Side-chain changes in a minibinder against an antitoxin

A tyrosine on one of the antitoxin's helices marked this site, meeting three side chains of the starting 67-residue minibinder. Around it lay a mostly helical target surface of aliphatic and acidic residues. All structures and binding effects described here were computed, and none has been checked by experiment.

Target sequence: MTIERISVDPNICHGQACIKGTRIPVHQIVRMLANGDQMDQLLEDYPTIHIKDIYACLDYAATLAEEQITPLEKLESAV

Starting binder sequence: SSPMEQILIKVLDAVAGEPTAEGFERLVAEMEEVKRQYAGSPLRVDILRTLINLLKTVIAYAKLQAQ

The two are predicted to dock like this:
């Protein structure tokens, strides 16, 4: 996880993960890109965001998915 | 480990390395196959669909920068 680019602060976005140094929630970025918004337009609209911040959002989403899947599959395989 | 767990680890590895448009394209193809294998699992399908769409957007951007 690229924790240095993601912040979790109770006073920012109600403690939701945001791109560090901004008030932009990770889930908003993920939703915009997953819905097909173009990267060029996103970076133009949010000039404080760099491509590496987008990689951090992807890392964060994949990490959370792995955390959900690993315990589920452990339970499914238990006898 | 499961095909689902293996593919998620591949996504993490790809993001941490030196990502290329071609590398991400191959990863997306694998993710589509895993998604078909798990068609009966709405959770896994939703996860894979979201990550696939994200990667496709990144691929489009990377191709534009390379031209």
């Amino acid at each position: 996880m690229t924790i240095e680019r993601i912040s979790v602060d109770p006073n920012i976005c109600h403690g939701q993960a945001c791109i560090k140094g901004t008030r932009i929630p990770v889930h908003q970025i993920v939703r915009m890109l997953a819905n097909g918004d173009q990267m060029d337009q996103l970076l133009e609209d949010y000039p404080t965001i760099h491509i590496k911040d987008i990689y951090a959002c992807l890392d964060y989403a994949a990490t959370l998915a792995e955390e959900q899947i690993t315990p589920l599959e452990k339970l499914e395989s238990a006898v | 480990s499961s095909p689902m767990e293996q593919i998620l680890i591949k996504v993490l590895d790809a993001v941490a390395g030196e990502p290329t448009a071609e590398g991400f394209e191959r990863l997306v193809a694998e993710m589509e196959e895993v998604k078909r294998q798990y068609a009966g699992s709405p959770l896994r399908v939703d996860i894979l669909r979201t990550l696939i769409n994200l990667l496709k957007t990144v691929i489009a951007y990377a191709k534009l920068q390379a031209q």

The first variant, Tyr61→Trp, changed a residue on binder helix 3 that lay against target Met39, Asp40, Leu43 and Ile51. It came out ahead in the prediction and became the working design. The tryptophan kept the contacts with Met39 and Ile51 and hydrogen-bonded to Asp40. An indole, with its broad face and NH donor, probably suited a hydrophobic patch edged by an acid.

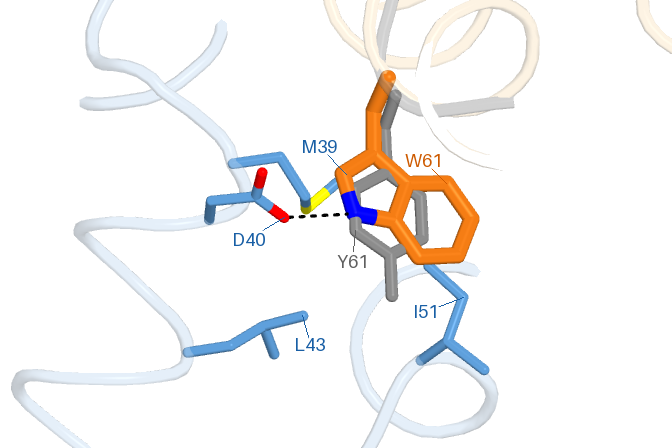
Tyr61→Trp, with the old side chain in gray, the new one in orange, and target Met39, Asp40, Leu43 and Ile51 in blue. The close-ups each come from a single predicted structure, whose polar contacts are dashed; only those that persist from model to model count as bonds in the text.

Leu8→Val + Phe24→Leu altered a helix 1 leucine resting on target Ala65, Glu66 and Ile69 and a helix 2 phenylalanine that grazed target Tyr55. The pair was expected to reduce affinity sharply. No reliable bound arrangement emerged. Both side chains had shrunk, which may have loosened the packing, but their effects could not be separated.

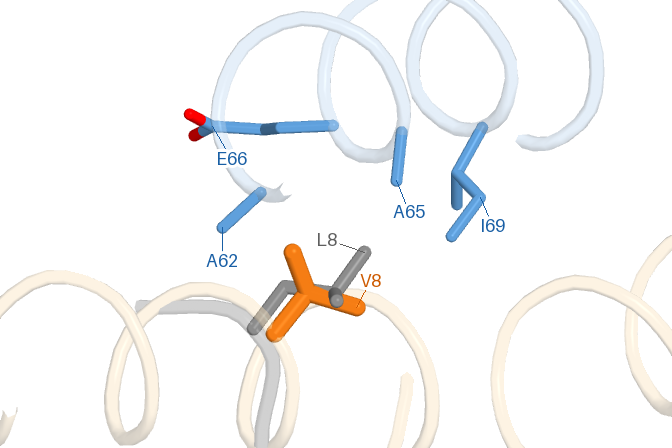
Leu8→Val beside target Ala62, Ala65, Glu66 and Ile69.

Arg44→Lys replaced the helix 3 arginine that formed salt bridges with target Glu73 and Glu76. This was a far poorer predicted binder, with no dependable placement on the target. Since lysine kept the charge, the reach and forked head of arginine were probably needed to engage both acids.

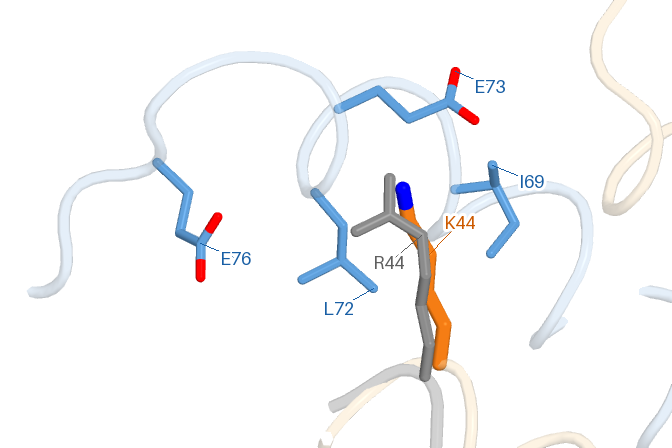
Arg44→Lys with target Ile69, Leu72, Glu73 and Glu76.

In Glu5→His + Trp61→His, the helix 1 glutamate had sat near the like charges of target Glu66 and Glu73, while the tryptophan had engaged target Met39, Asp40 and Ile51. The variant fell far behind in the prediction, and its binding mode was uncertain. A smaller ring at position 61 may have covered too little of the patch, though either histidine could have been responsible.

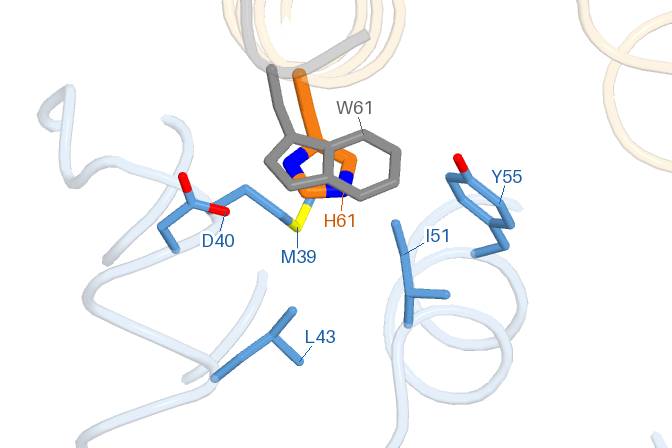
Trp61→His among target Met39, Asp40, Leu43, Ile51 and Tyr55.

Arg44→Lys + Ile47→Phe changed the salt-bridging arginine together with a helix 3 isoleucine that touched target Ala65 and Ile69. Predicted affinity dropped steeply, and the model settled on no clear complex. The lysine alone had already done as much, so little could be learned about the phenylalanine.

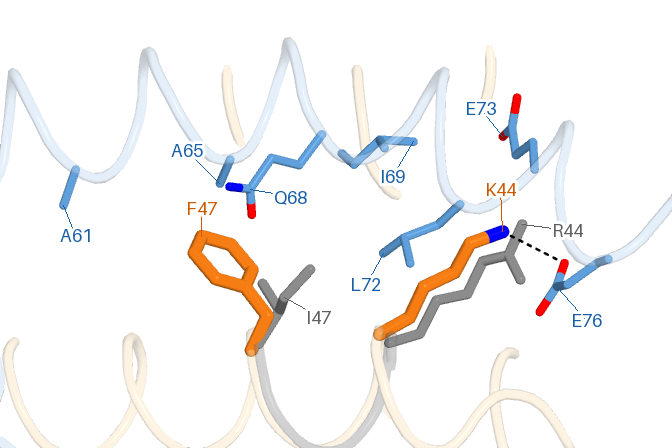
Arg44→Lys + Ile47→Phe facing target Ala61, Ala65, Gln68, Ile69, Leu72, Glu73 and Glu76.

Leu43→Trp + Thr57→Phe put two aromatics on helix 3. The binder's leucine had brushed target Gln68 and Leu72, and in the working design the threonine lay against target Leu33 and hydrogen-bonded to its backbone. The result was a much poorer predicted binder that could not be placed with confidence. Added bulk or the missing hydroxyl could have accounted for it.

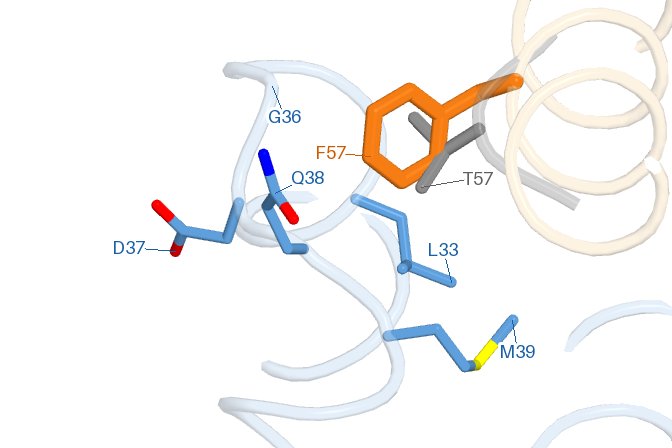
Thr57→Phe near target Leu33, Gly36, Asp37, Gln38 and Met39.

Phe24→Tyr added a hydroxyl to the helix 2 ring that only just reached target Tyr55. It was expected to reduce affinity greatly, and yielded no trustworthy complex. So light a contact did not explain the loss; the hydroxyl may instead have disturbed the binder's own packing.

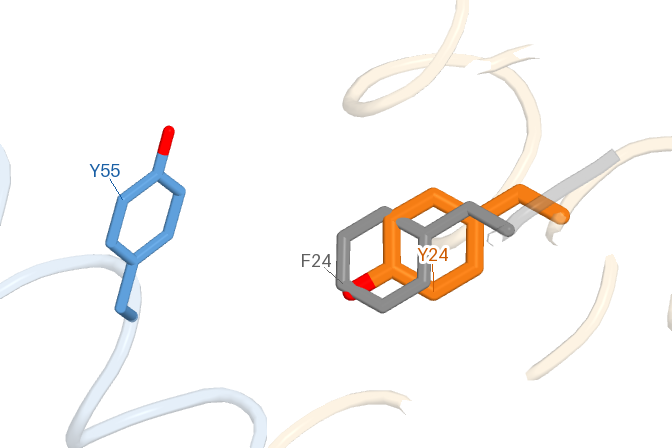
Phe24→Tyr next to target Tyr55.

Val15→Ala trimmed a helix 1 side chain seated against target Tyr55, Leu58 and Asp59. The prediction put it far behind the working design and left its position on the target unresolved. Alanine was probably too short to reach the tyrosine and its neighbors.

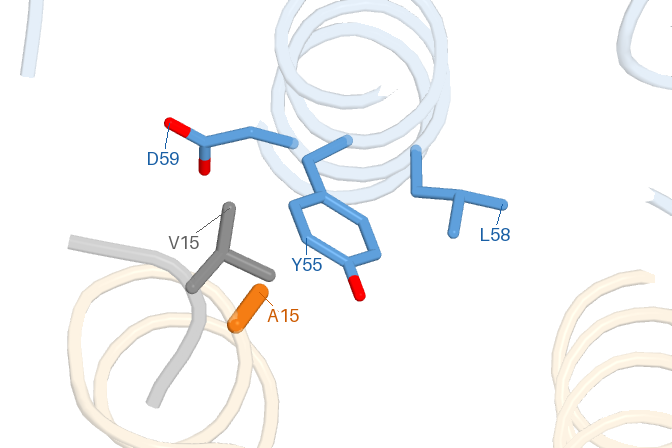
Val15→Ala with target Tyr55, Leu58 and Asp59.

Val15→Glu + Arg44→Val changed that same valine and the arginine paired with target Glu73 and Glu76. A large loss of affinity was predicted, again without a credible bound structure. Valine could not form the salt bridges, and the glutamate would have approached target Asp59, so either mutation might have been costly.

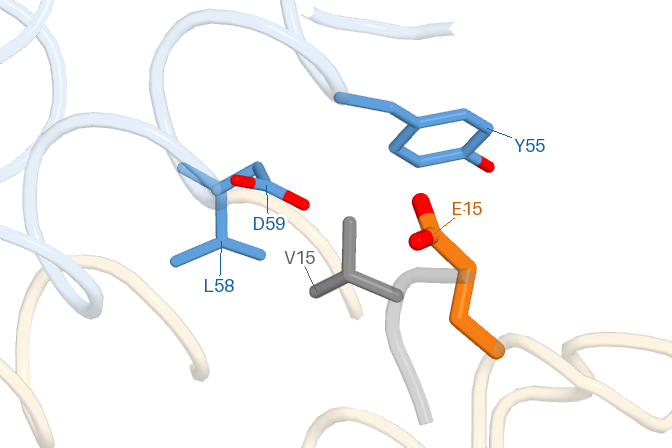
Val15→Glu, laid onto the earlier design's pose, beside target Tyr55, Leu58 and Asp59.

Glu5→Leu + Leu64→Lys replaced the acid near target Glu66 and Glu73 and a helix 3 leucine with no consistent target contact. This variant was expected to enhance affinity greatly and became the working design, retaining Trp61. Binder Leu5 settled against target Ile69, Thr70 and Glu73, while Lys64 formed a salt bridge with target Asp40. Relief of repulsion, added packing and the new ion pair were all plausible contributors, but neither mutation was tried alone.

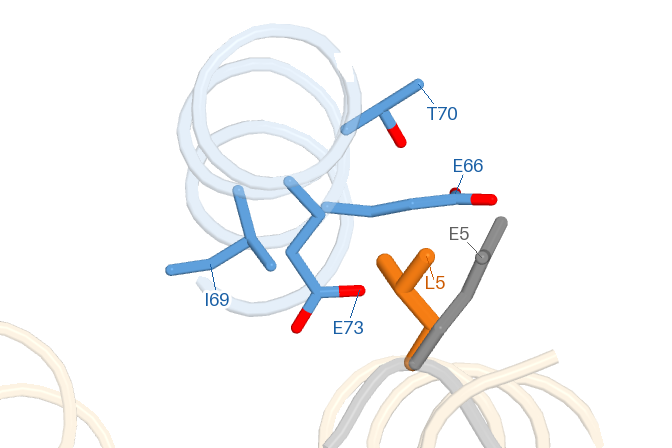
Glu5→Leu facing target Glu66, Ile69, Thr70 and Glu73.

Leu12→Arg changed a helix 1 residue that lay on target Asp59 and Ala62. It gave a better predicted binder and was carried forward. The arginine formed salt bridges with target Asp59 and Glu66, touched Ala62 and Thr63, and hydrogen-bonded to Thr63. Binder Val15 regained contact with target Asp59, while binder Leu43 and Leu51 left target Gln68 and Ala61, respectively. A long cation likely matched this acidic stretch better than leucine had.

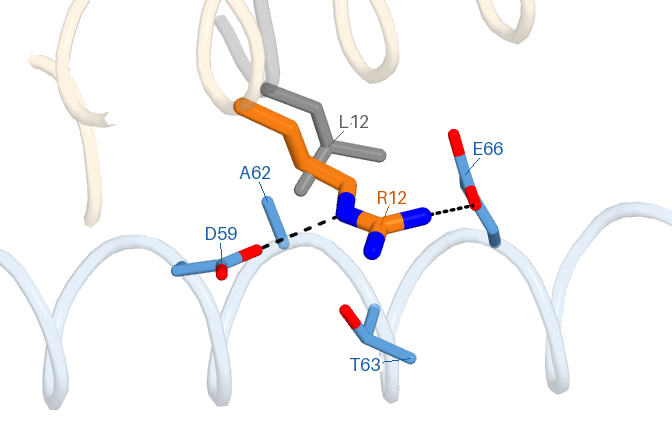
Leu12→Arg among target Asp59, Ala62, Thr63 and Glu66.

Phe24→Trp + Thr57→Val altered the phenylalanine, by now resting on target Tyr55, and the threonine bonded to the backbone of target Leu33. The pair came out far behind in the prediction. The tryptophan met target Leu58 instead, and the valine touched Leu33 and Met39 without the hydrogen bond. Binder Pro19 also lost target Tyr55, and binder Val58 lost Met39. The larger ring, the absent hydroxyl or both may have unsettled the fit.

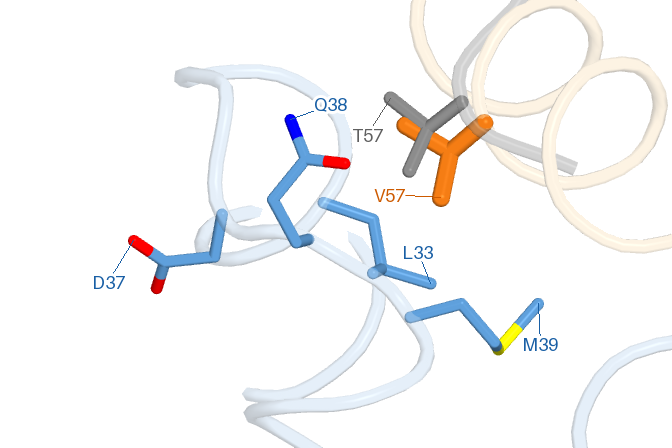
Thr57→Val near target Leu33, Asp37, Gln38 and Met39.

Ile9→Gln made a polar residue of a helix 1 isoleucine that skimmed target Glu66. Predicted affinity was essentially unchanged, and the mutation was not kept. A backbone hydrogen bond with Glu66 appeared but seemed to add little at this peripheral position.

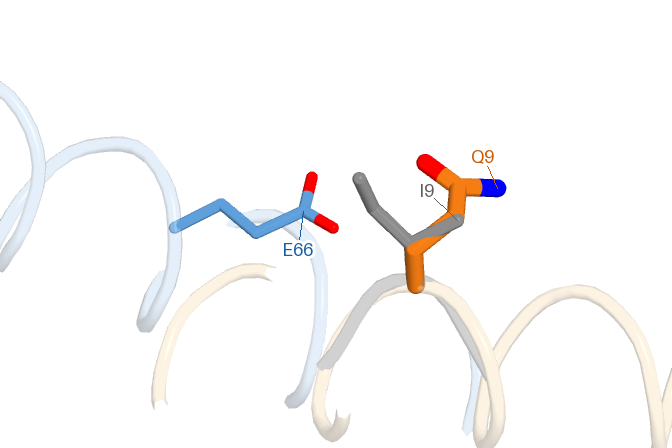
Ile9→Gln next to target Glu66.

Val15→Lys lengthened the side chain that met target Tyr55, Leu58 and Asp59. The variant finished about level in the prediction, so valine stayed. Lysine kept only the Tyr55 contact, and binder Arg12 lost its Asp59 salt bridge, Ala62 contact and Thr63 hydrogen bond. New packing by binder Leu8, Val11 and Leu43 may have compensated. Unlike alanine, lysine presumably offered enough hydrocarbon to cover the tyrosine.

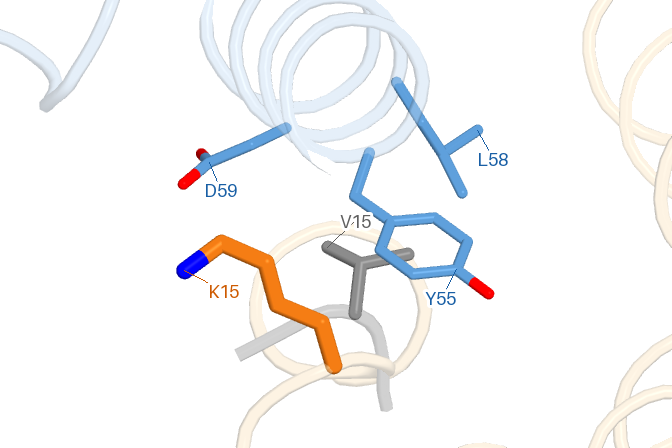
Val15→Lys with target Tyr55, Leu58 and Asp59.

Leu43→Val shortened a helix 3 residue that now leaned on target Ile69. It was expected to leave affinity much as it was, and the working design kept leucine. The valine made only glancing contact with target Gln68, Ile69 and Leu72, suggesting that close packing here mattered little.

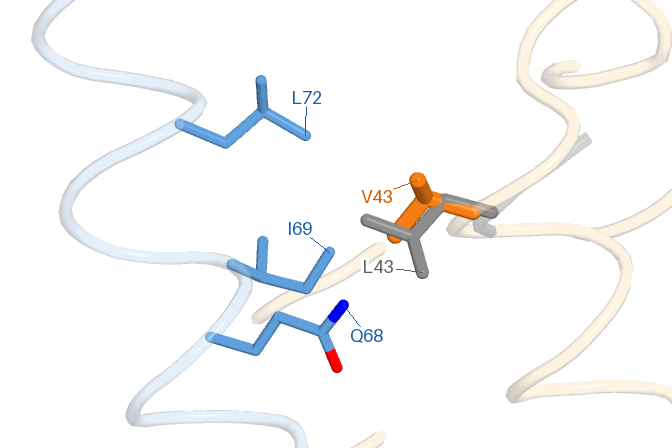
Leu43→Val beside target Gln68, Ile69 and Leu72.

Leu8→Gln + Tyr38→Glu replaced the leucine on target Ala65 and Glu66 and a helix 2 tyrosine that scarcely reached target Glu73. This made a far poorer predicted binder. The glutamine shifted to target Ala62 and Thr63, hydrogen-bonding to the latter, and the glutamate found no lasting partner. Binder Ser2 lost its hydrogen bond to Glu73, and binder Leu5 lost Ile69 and Glu73. A polar residue at position 8 may have loosened the start of helix 1, although the added negative charge could also have hurt.

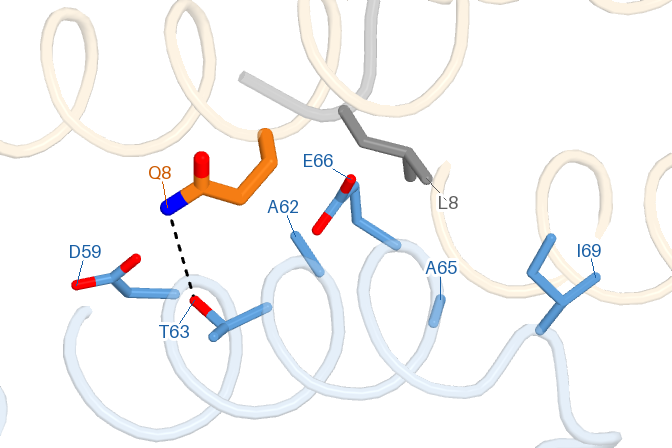
Leu8→Gln among target Asp59, Ala62, Thr63, Ala65, Glu66 and Ile69.

Arg44→His + Thr57→Tyr exchanged the arginine bridging target Glu73 and Glu76 and the threonine bonded to target Leu33. Computed affinity fell a long way. The histidine merely touched target Ile69, while the tyrosine lay on target Leu33, Gln38 and Met39 and hydrogen-bonded to the backbone of Asp37 and Met39. Loss of the salt bridges was a likely cause, in line with the other mutations at position 44, but the tyrosine's own effect remained unknown.

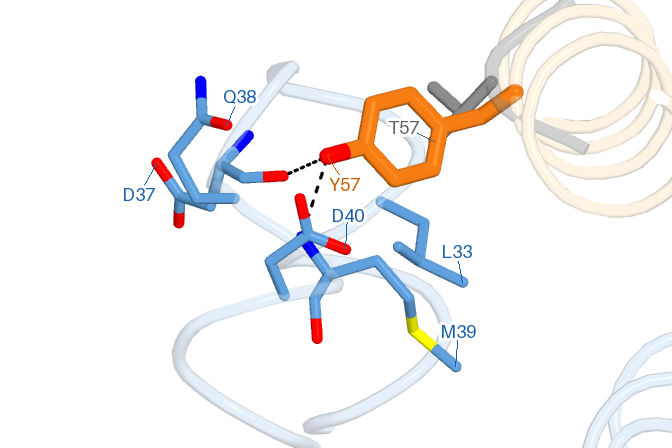
Thr57→Tyr near target Leu33, Asp37, Gln38, Met39 and Asp40.

Met4→Lys placed a charge early in helix 1, where methionine had rested on target Ile69. The mutation was expected to reduce affinity by a wide margin. Lysine still reached Ile69, but binder Leu5, Arg12 and Val15 lost packing with target Ile69, Thr63 and Asp59, respectively, while helix 3 gained contacts. A charge at this hydrophobic spot may have shifted helix 1, despite the acids nearby.

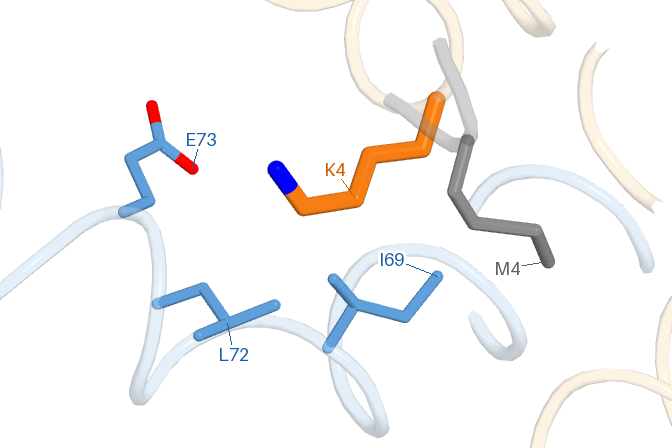
Met4→Lys facing target Ile69, Leu72 and Glu73.

The best design overall carried Glu5→Leu + Leu12→Arg + Tyr61→Trp + Leu64→Lys. It was a far better predicted binder than the start, with a confidently modeled interface.

Final binder sequence: SSPMLQILIKVRDAVAGEPTAEGFERLVAEMEEVKRQYAGSPLRVDILRTLINLLKTVIAWAKKQAQ

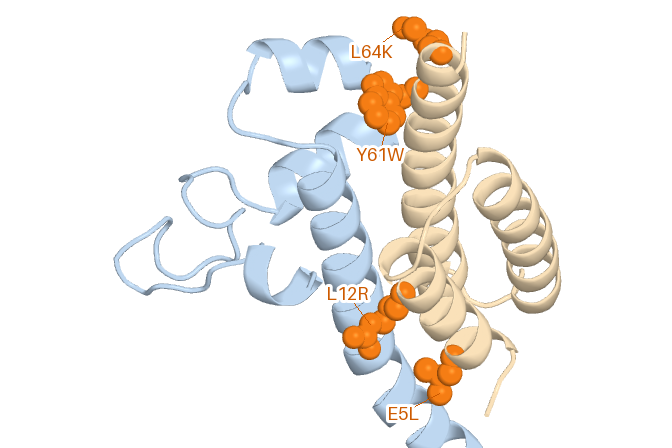
The final complex, with the target in pale blue, the binder in pale orange, and the side chains that differ from the start as orange spheres.

Against this target, the predictions favored hydrophobic packing joined to positive charges placed at particular acids. On the binder, that meant arginine at 44 for target Glu73 and Glu76, arginine at 12 for Asp59 and Glu66, and tryptophan at 61 for the patch around Met39 and Asp40. Leucine at 5 and lysine at 64 were favored as a pair. Binder Met4 and Leu8 supplied nonpolar contact around target Ile69 and Ala65, and position 15 appeared to need enough side chain to reach target Tyr55. Binder Phe24 was best left alone, as was Thr57 with its backbone hydrogen bond, though positions 8 and 57 were changed only in combinations. Positions 9 and 43 tolerated glutamine and valine, respectively. The predictions argued against replacing Arg44, even with lysine, against lysine at 4, alanine at 15 or tyrosine at 24, and, less directly, against acidic side chains facing the target's own.